# Mutating a nanobody against UPF0235 protein DMENIID0002_01370

The target was UPF0235 protein DMENIID0002_01370.

Target sequence: MQYMSKIFNYNPNKKLAIIALKVKANAKTNKIGEFVIINNQYHLKLSIKAVPKDGKANDAIVNFLSKEWKICKNNFEIILGHTNILKLLAIKNIELDYLNLHLKHYIHKIEV

Starting nanobody, numbered sequentially along the chain: QWQLVESGGGLVQAGGSLRLSCTASGFTLRGHNAGWYRQTAGNEREWVAFILRDGFPFYADSVKGRFTISRDNAKNTVYLQMNSLKPEDTAVYYCAAKPRGSSSSMSDLTYWGQGTPVTVSS

Predicted complex (target, then binder):
């Protein structure tokens, strides 16, 4: 679990997590992929069926992750985006252990 | 018309300090998350630091302990104090701001500045 702190940011005092996303909009299915490194920073790959327009991609991201991780929609915020593809996702009021329970499934073949 | 204008870049020796400023015109930064990105030639922009609209900051691992982001909503400005600069901090630094999410047409957009170059010599 200690290497998870290199994958995303967590502030235990605010119970706040920050996850970088690489988002494919207009995908055929909604899907959570694996963490990948882009410019020496980890990003969670995400496919979203919605178009990347009028806030629909951001809304679809939040709706999808809320269902997948059983986290209330109001706890999510897309806080910044480099492009429509690269986004920063905040999760509020979240315990680290609960979040790690879900995120551990997206770490593929990390050699020790 | 709206824009973000960066300033404070320049040439500095390693170990030195610079303070970057990003001032918004045409809109107010109050209510926006804001941040700094940087880009070297041939690479995508990497996030450096960002500050939530309530003032809470986050940093990339490569700059933690050396850089400090802050905001002054009365001056419509976000700052990046860069201390203990290293040659690998050499980049064009871009300010960015994003409105709080809504379903409106602007909710997926990030406002970008034109960038301010920073060069750290050894």
């Amino acid at each position: 679990m200690q290497y998870m702190s290199k994958i995303f940011n967590y502030n235990p005092n605010k119970k706040l997590a920050i996850i970088a996303l690489k988002v494919k909009a207009n995908a055929k299915t909604n899907k959570i992929g694996e963490f990948v490194i882009i410019n020496n920073q980890y990003h969670l790959k995400l496919s979203i069926k919605a178009v990347p327009k009028d806030g629909k991609a951001n809304d679809a991201i939040v709706n999808f992750l809320s269902k997948e991780w059983k986290i209330c929609k109001n706890n999510f915020e897309i806080i910044l985006g480099h492009t429509n593809i690269l986004k920063l996702l905040a999760i509020k009021n979240i315990e680290l252990d609960y979040l790690n329970l879900h995120l551990k499934h997206y770490i593929h073949k990390i050699e020790v | 018309q709206w824009q973000l204008v960066e300033s404070g870049g320049g040439l500095v020796q390693a170990g030195g300090s610079l303070r970057l400023s990003c001032t918004a015109s045409g809109f107010t930064l109050r209510g926006h998350n804001a941040g700094w990105y940087r880009q070297t030639a041939g690479n995508e922009r990497e996030w450096v630091a960002f500050i939530l609209r309530d003032g809470f900051p986050f940093y990339a691992d490569s700059v933690k302990g050396r850089f400090t982001i802050s905001r002054d909503n009365a001056k419509n400005t976000v700052y990046l104090q860069m201390n203990s600069l290293k040659p690998e901090d050499t980049a064009v630094y871009y300010c960015a701001a994003k409105p709080r999410g809504s379903s409106s047409s602007m909710s997926d957009l990030t406002y970008w500045g034109q960038g301010t170059p920073v060069t750290v010599s050894s």

All structures and outcomes described here came from computation, and none was measured in the laboratory.

## 1. Position 54

The first candidate had asparagine in place of Asp54, a CDR2 residue that formed a salt bridge with target Lys14. The mutation was predicted to be severely damaging, so the starting nanobody remained the parent sequence. The candidate could not be placed reliably on the target. Asparagine keeps the size and shape of aspartate, which pointed to the missing negative charge as the likely cause.

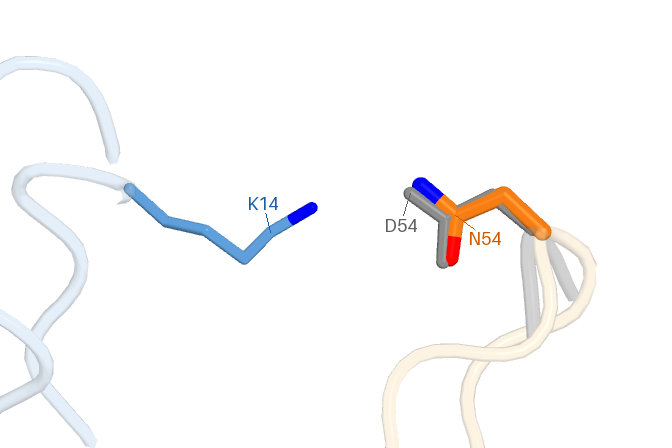
Asparagine (orange) in place of binder Asp54 (gray), overlaid on the parent's pose, with target Lys14 in blue. These views use one predicted model apiece and draw its polar contacts as dashes; some don't hold up in repeat predictions, and the text doesn't count them.

## 2. Position 50

Next came leucine in place of Phe50, whose ring in CDR2 lay against a hydrophobic patch of target Ile18, Ile79, Leu80 and Leu88. Computed binding went up sharply, and this became the parent sequence.

Leu50 kept only the Ile18 contact, and binder Asn33 lost a hydrogen bond to the Ile79 backbone. In the framework, however, Glu44 now reached target Leu86 and Trp47 reached target Asn9. The smaller side chain may have let the surrounding surfaces settle together better.

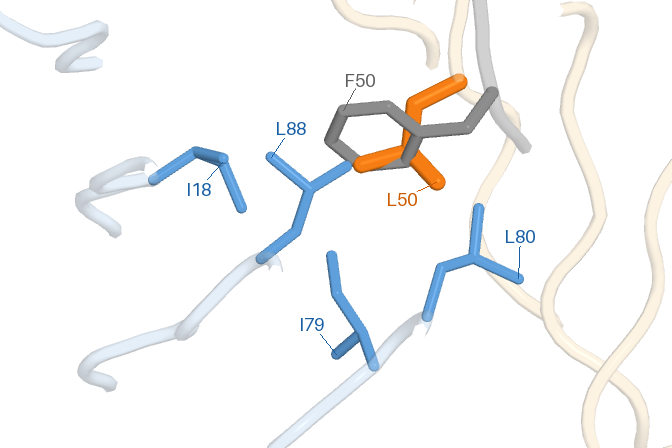
Leucine in place of binder Phe50, with target Ile18, Ile79, Leu80 and Leu88.

## 3. Position 58

This candidate carried tyrosine in place of Phe58, a CDR2 residue resting on target Asn9, Asn11, Leu16 and Ile18. It ranked lower than the parent sequence and was set aside. Tyr58 kept those contacts except Asn9, which binder Trp47 also lost. The added hydroxyl probably needed room or a polar partner that this site did not readily offer.

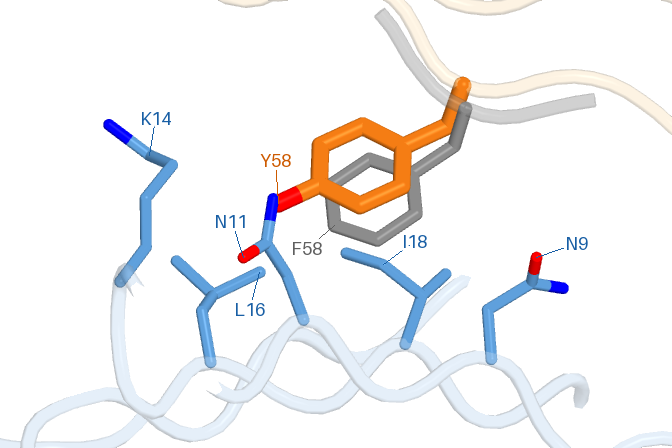
Tyrosine in place of binder Phe58, with target Asn9, Asn11, Lys14, Leu16 and Ile18.

## 4. Positions 50 and 105

Phenylalanine in place of Leu50 was paired with tyrosine in place of Ser105 in CDR3. The leucine had touched target Ile18, while the serine only grazed target Asp54 and Gly55. The pair scored far below the parent sequence.

Phe50 sat on target Ile79 and Leu80, and Tyr105 on target Asp54. Binder Trp47 lost its contact with Asn9. Given the second candidate, the restored ring was the likelier culprit, although the tyrosine was never tested alone.

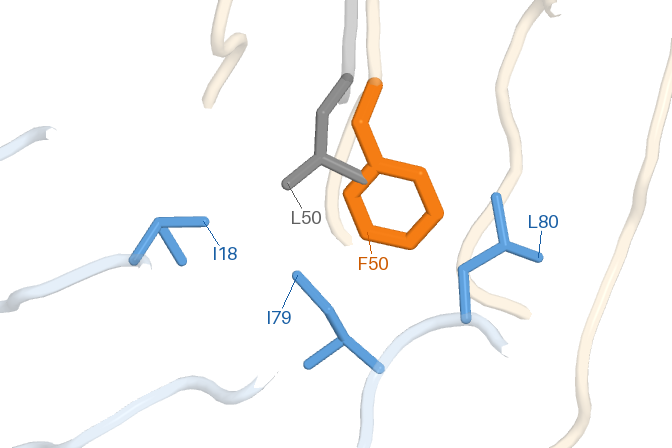
Phenylalanine in place of binder Leu50, with target Ile18, Ile79 and Leu80.

## 5. Positions 53 and 108

Here the nanobody had lysine in place of Arg53 and tryptophan in place of Asp108. The CDR2 arginine had formed a salt bridge with target Glu77, and the CDR3 aspartate had touched target Gly55 and hydrogen-bonded to target Asn58. Computed binding went down steeply, and neither mutation was kept.

No dependable model of the complex emerged. A bulky indole could have disrupted the polar site around Asn58, or lysine could have paired less well with Glu77, but the two effects could not be separated.

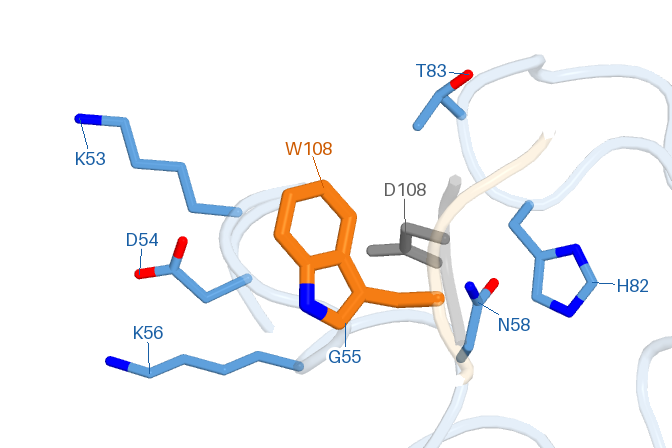
Tryptophan in place of binder Asp108, with target residues including Asp54, Gly55, Asn58 and His82.

## 6. Positions 56 and 110

The mutations were serine in place of Phe56 in CDR2 and valine in place of Thr110 in CDR3. The phenylalanine had leaned on target Asn11 and Lys14, and the threonine had hydrogen-bonded to the backbone of target Gly81. Together they were predicted to be advantageous, and both entered the parent sequence.

Ser56 made a hydrogen bond to Lys14, Val110 merely brushed Gly81, and binder Lys98 gained contact with target Ile78. A small residue may have suited the space beside Lys14 better than a ring, though either mutation could have supplied the gain.

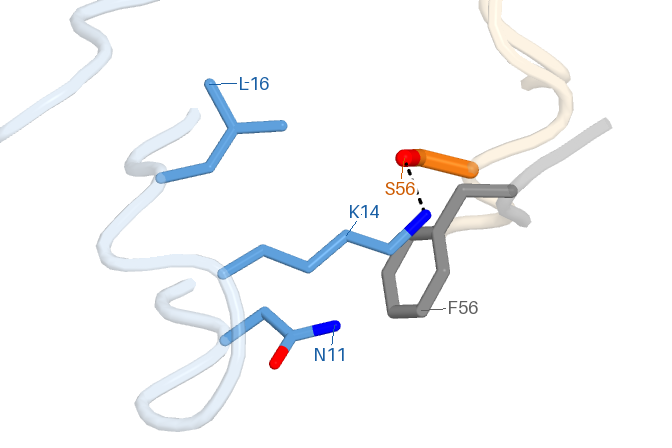
Serine in place of binder Phe56, with target Asn11, Lys14 and Leu16.

## 7. Position 98

This candidate had methionine in place of Lys98. The CDR3 lysine had stretched along target Ile78, Ile79 and Leu80 and hydrogen-bonded to the Ile78 backbone. The mutant ranked far lower, so lysine stayed.

Met98 touched only Ile79. Binder Leu50 shifted from target Leu88 to Ile18 and Ile79, and Asp108 lost a hydrogen bond to the backbone of target Gly55. Methionine resembles the greasy stem of lysine but lacks its amino tip, which probably held the side chain against this strand.

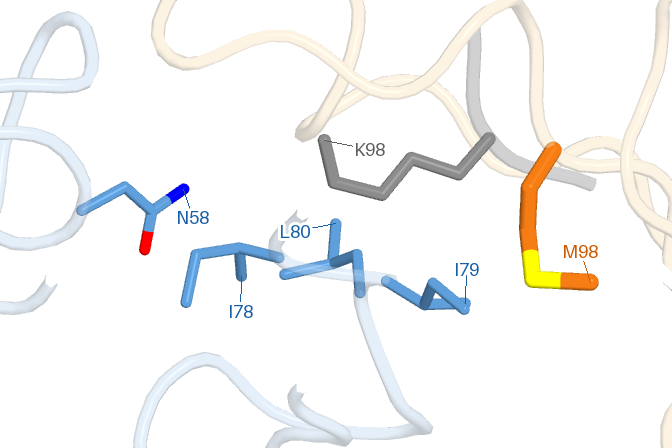
Methionine in place of binder Lys98, with target Asn58, Ile78, Ile79 and Leu80.

## 8. Positions 56 and 100

Valine in place of Ser56 came with glycine in place of Arg100. The serine had hydrogen-bonded to target Lys14, whereas the CDR3 arginine made only marginal contact with target Glu77. The candidate scored above the parent sequence and replaced it.

Val56 nestled against target Lys14 and Leu16, while Gly100 stayed at the fringe of Glu77. The backbone of binder Met106 gained a hydrogen bond to target Asn58, and Asp108 lost one to target Gly55. Either the added hydrophobic contact or a more pliable CDR3 could have been responsible.

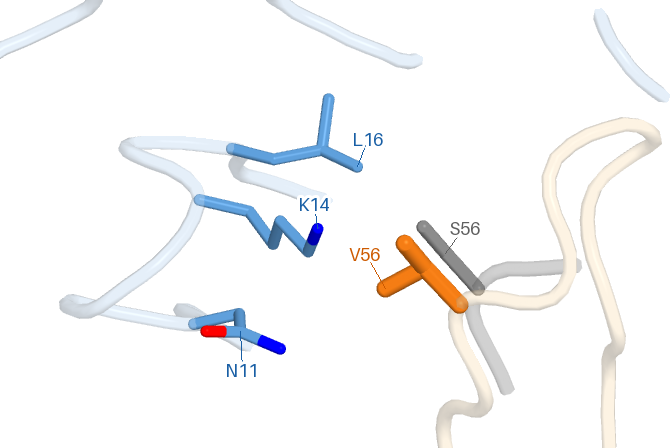
Valine in place of binder Ser56, with target Asn11, Lys14 and Leu16.

## 9. Positions 58 and 108

The next pair was leucine in place of Phe58 and tyrosine in place of Asp108. The ring had covered target Asn9, Tyr10, Asn11, Leu16 and Ile18. The aspartate had hydrogen-bonded to target Asn58, touched Asn84 and formed a salt bridge with Lys87. The combination was predicted to be very damaging and was dropped.

Leu58 reached only Ile18, and Tyr108 traded the polar interactions for contact with target Asp54 and Gly55. New hydrogen bonds from binder Asn33 and Tyr59 apparently did not compensate. Both mutations plausibly contributed.

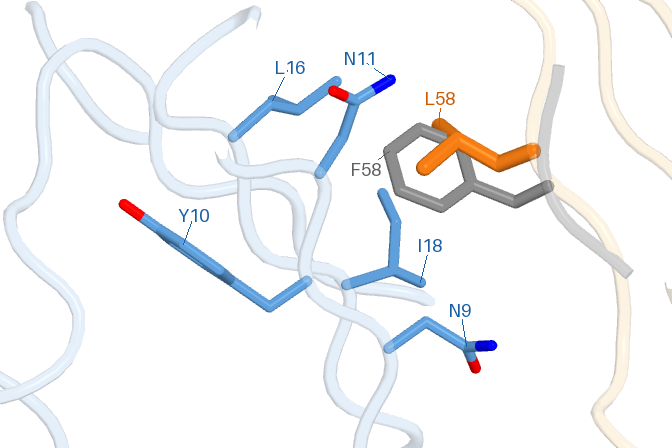
Leucine in place of binder Phe58, with target Asn9, Tyr10, Asn11, Leu16 and Ile18.

## 10. Positions 50 and 110

Phenylalanine in place of Leu50 appeared again, now with aspartate in place of Val110. In this parent the leucine contacted target Leu88, and the valine skimmed target Leu80 and Gly81. Computed binding went down by a wide margin.

Phe50 spread over the whole hydrophobic patch, and Asp110 hydrogen-bonded to the backbone of target Gly81 and His82. Meanwhile binder Glu44 lost target Leu86, and Leu52 and Val56 both lost target Leu16. The local gains seemed to come at the expense of the wider fit.

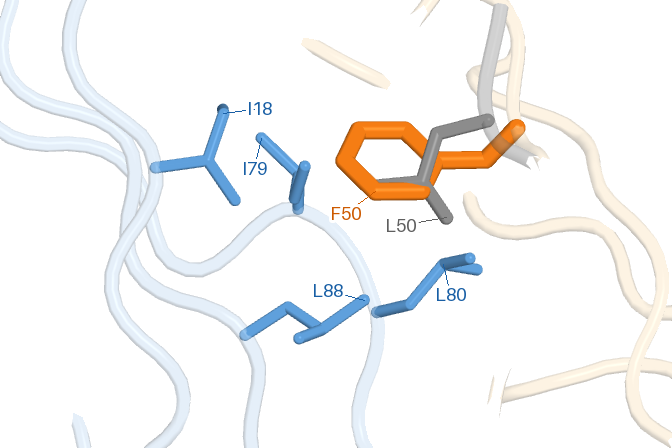
Phenylalanine in place of binder Leu50, with target Ile18, Ile79, Leu80 and Leu88.

## 11. Position 56

A single mutation put arginine in place of Val56, which had rested on target Lys14 and Leu16. The candidate scored far below the parent sequence, and valine was retained. Arg56 still touched Lys14 but no longer Leu16. Besides giving up that hydrophobic contact, it brought a positive charge next to a lysine, which was probably repulsive.

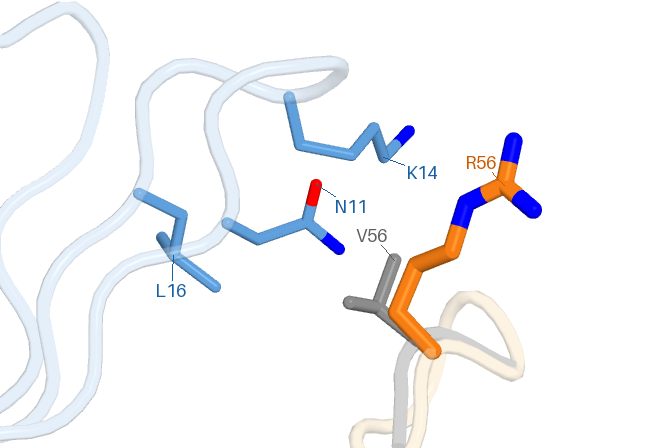
Arginine in place of binder Val56, with target Asn11, Lys14 and Leu16.

## 12. Positions 58 and 97

This candidate combined glutamine in place of Phe58 with leucine in place of Ala97. The ring had spanned target Asn9 to Asn11, Leu16 and Ile18, while the CDR3 alanine hardly reached target Leu80. It ranked far lower and was discarded. Its position on the target was too uncertain for contacts to be read. Loss of the aromatic face was a reasonable suspect, but crowding at position 97 could not be excluded.

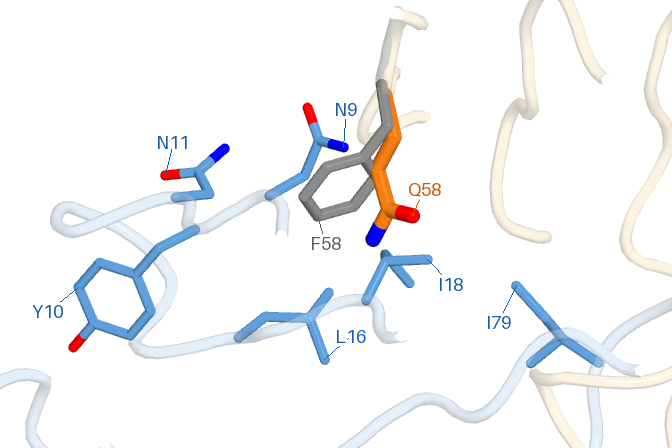
Glutamine in place of binder Phe58, overlaid on the parent's pose, with target Asn9, Tyr10, Asn11, Leu16, Ile18 and Ile79.

## 13. Positions 33 and 97

Isoleucine in place of Asn33 was joined by phenylalanine in place of Ala97. The CDR1 asparagine had hydrogen-bonded to target Glu77 and touched Ile79, and the alanine lay at the edge of target Leu80. These mutations were predicted to be strongly damaging.

Ile33 kept the Ile79 contact without the hydrogen bond, and Phe97 found no lasting partner on the target. Binder Leu50 and Leu52 came away from target Leu88 and Ile79, respectively, while Asp108 and Val110 moved onto Leu80. The lost bond, the added bulk or both may have shifted the nanobody.

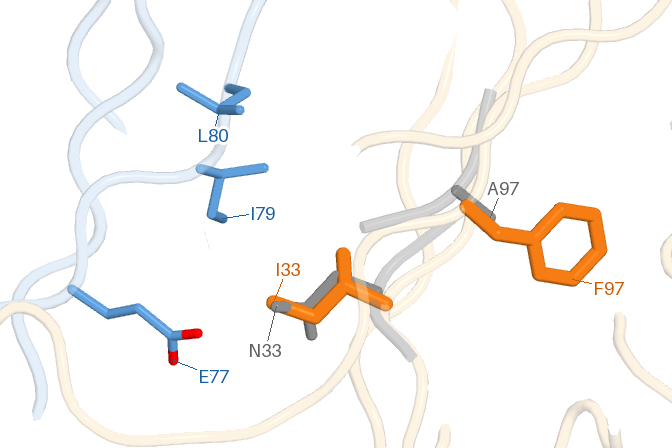
Isoleucine in place of binder Asn33 and phenylalanine in place of Ala97, with target Glu77, Ile79 and Leu80.

## 14. Positions 33 and 59

Here there was methionine in place of Asn33, the partner of target Glu77 and Ile79, and phenylalanine in place of Tyr59, a CDR2 residue in faint contact with target Asn9. Computed binding went down greatly, leaving the parent sequence unchanged.

The modelling gave no trustworthy arrangement of the two proteins. Like isoleucine, methionine cannot donate a side-chain hydrogen bond to Glu77, which suggested a shared cause, although position 33 was never changed alone.

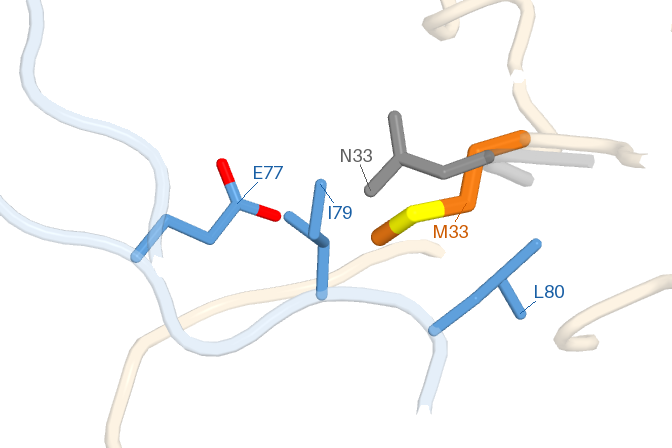
Methionine in place of binder Asn33, with target Glu77, Ile79 and Leu80.

## 15. Positions 59 and 108

Tryptophan in place of Tyr59 accompanied leucine in place of Asp108. The tyrosine had scarcely met target Asn9, whereas the aspartate engaged target Asn58, Asn84 and Lys87. The candidate ranked lower and was not carried forward.

Trp59 remained just as peripheral. Leu108 made only glancing contacts, and binder Met106 lost its backbone hydrogen bond to Asn58. Removing the carboxylate from this polar site was the more likely explanation.

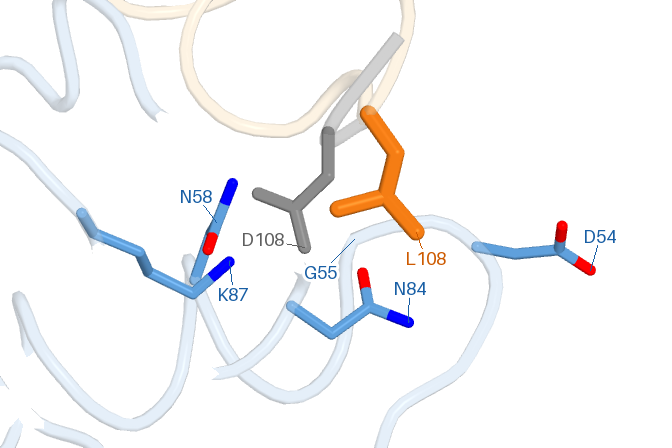
Leucine in place of binder Asp108, with target Asp54, Gly55, Asn58, Asn84 and Lys87.

## 16. Positions 50 and 100

This candidate had methionine in place of Leu50, which contacted target Leu88, and arginine in place of Gly100, which lightly touched target Glu77. It scored far below the parent sequence, and neither mutation was adopted.

Met50 lay on target Ile79 and Leu80, as phenylalanine had, and Arg100 again did little with Glu77. Binder Tyr37 and Glu46 gained contacts, but Trp47 lost its packing against target Gln41, and Val56 lost target Leu16. The longer residue at position 50 may have unsettled the fit, though the restored arginine could have shared the blame.

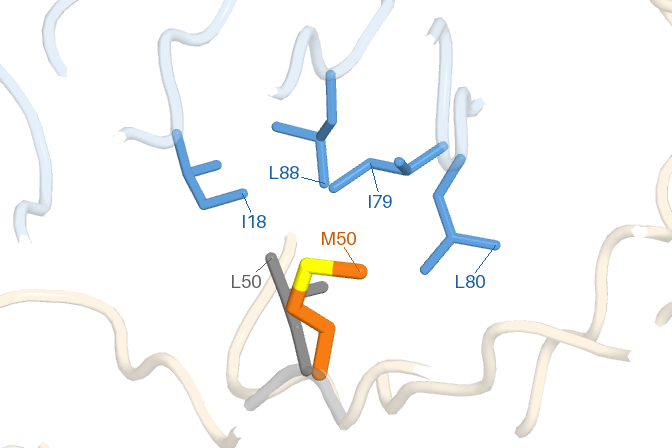
Methionine in place of binder Leu50, with target Ile18, Ile79, Leu80 and Leu88.

## The resulting design and the target's preferences

Candidate 8 was the best overall, ranking far higher than the start, with a confidently predicted interface. It carried leucine in place of Phe50, valine in place of Phe56, glycine in place of Arg100 and valine in place of Thr110.

Final sequence: QWQLVESGGGLVQAGGSLRLSCTASGFTLRGHNAGWYRQTAGNEREWVALILRDGVPFYADSVKGRFTISRDNAKNTVYLQMNSLKPEDTAVYYCAAKPGGSSSSMSDLVYWGQGTPVTVSS

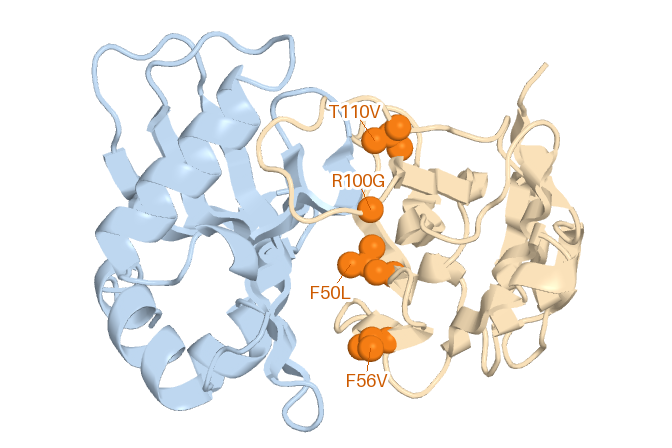
The final complex, with the target in pale blue, the binder in pale orange and side chains that differ from the start as orange spheres.

In CDR2, the predictions favored closely sized hydrophobic residues against the target's strands. Binder position 50 did best with leucine, even though phenylalanine touched more of the target. Position 58 preferred a plain phenyl ring over target Asn9 to Asn11, Leu16 and Ile18, and position 56 suited a small, uncharged residue beside target Lys14. The framework completed this surface, with Trp47 on target Asn9, Gln41 and Leu88, and Glu44, Arg45 and Trp112 around target His82.

The predictions also favored specific polar residues on the binder: lysine at 98 along target Ile79 and Leu80, and aspartate at 54, although its early salt bridge was not among the final contacts. Paired mutations gave less direct support for asparagine at 33, facing target Glu77, and aspartate at 108, between target Asn58 and Lys87.

The changes to avoid, by these predictions, were a positive charge at binder position 56, a ring at 50 and an added hydroxyl at 58, and probably also bulk at 97 and hydrophobic replacements at 33 or 108.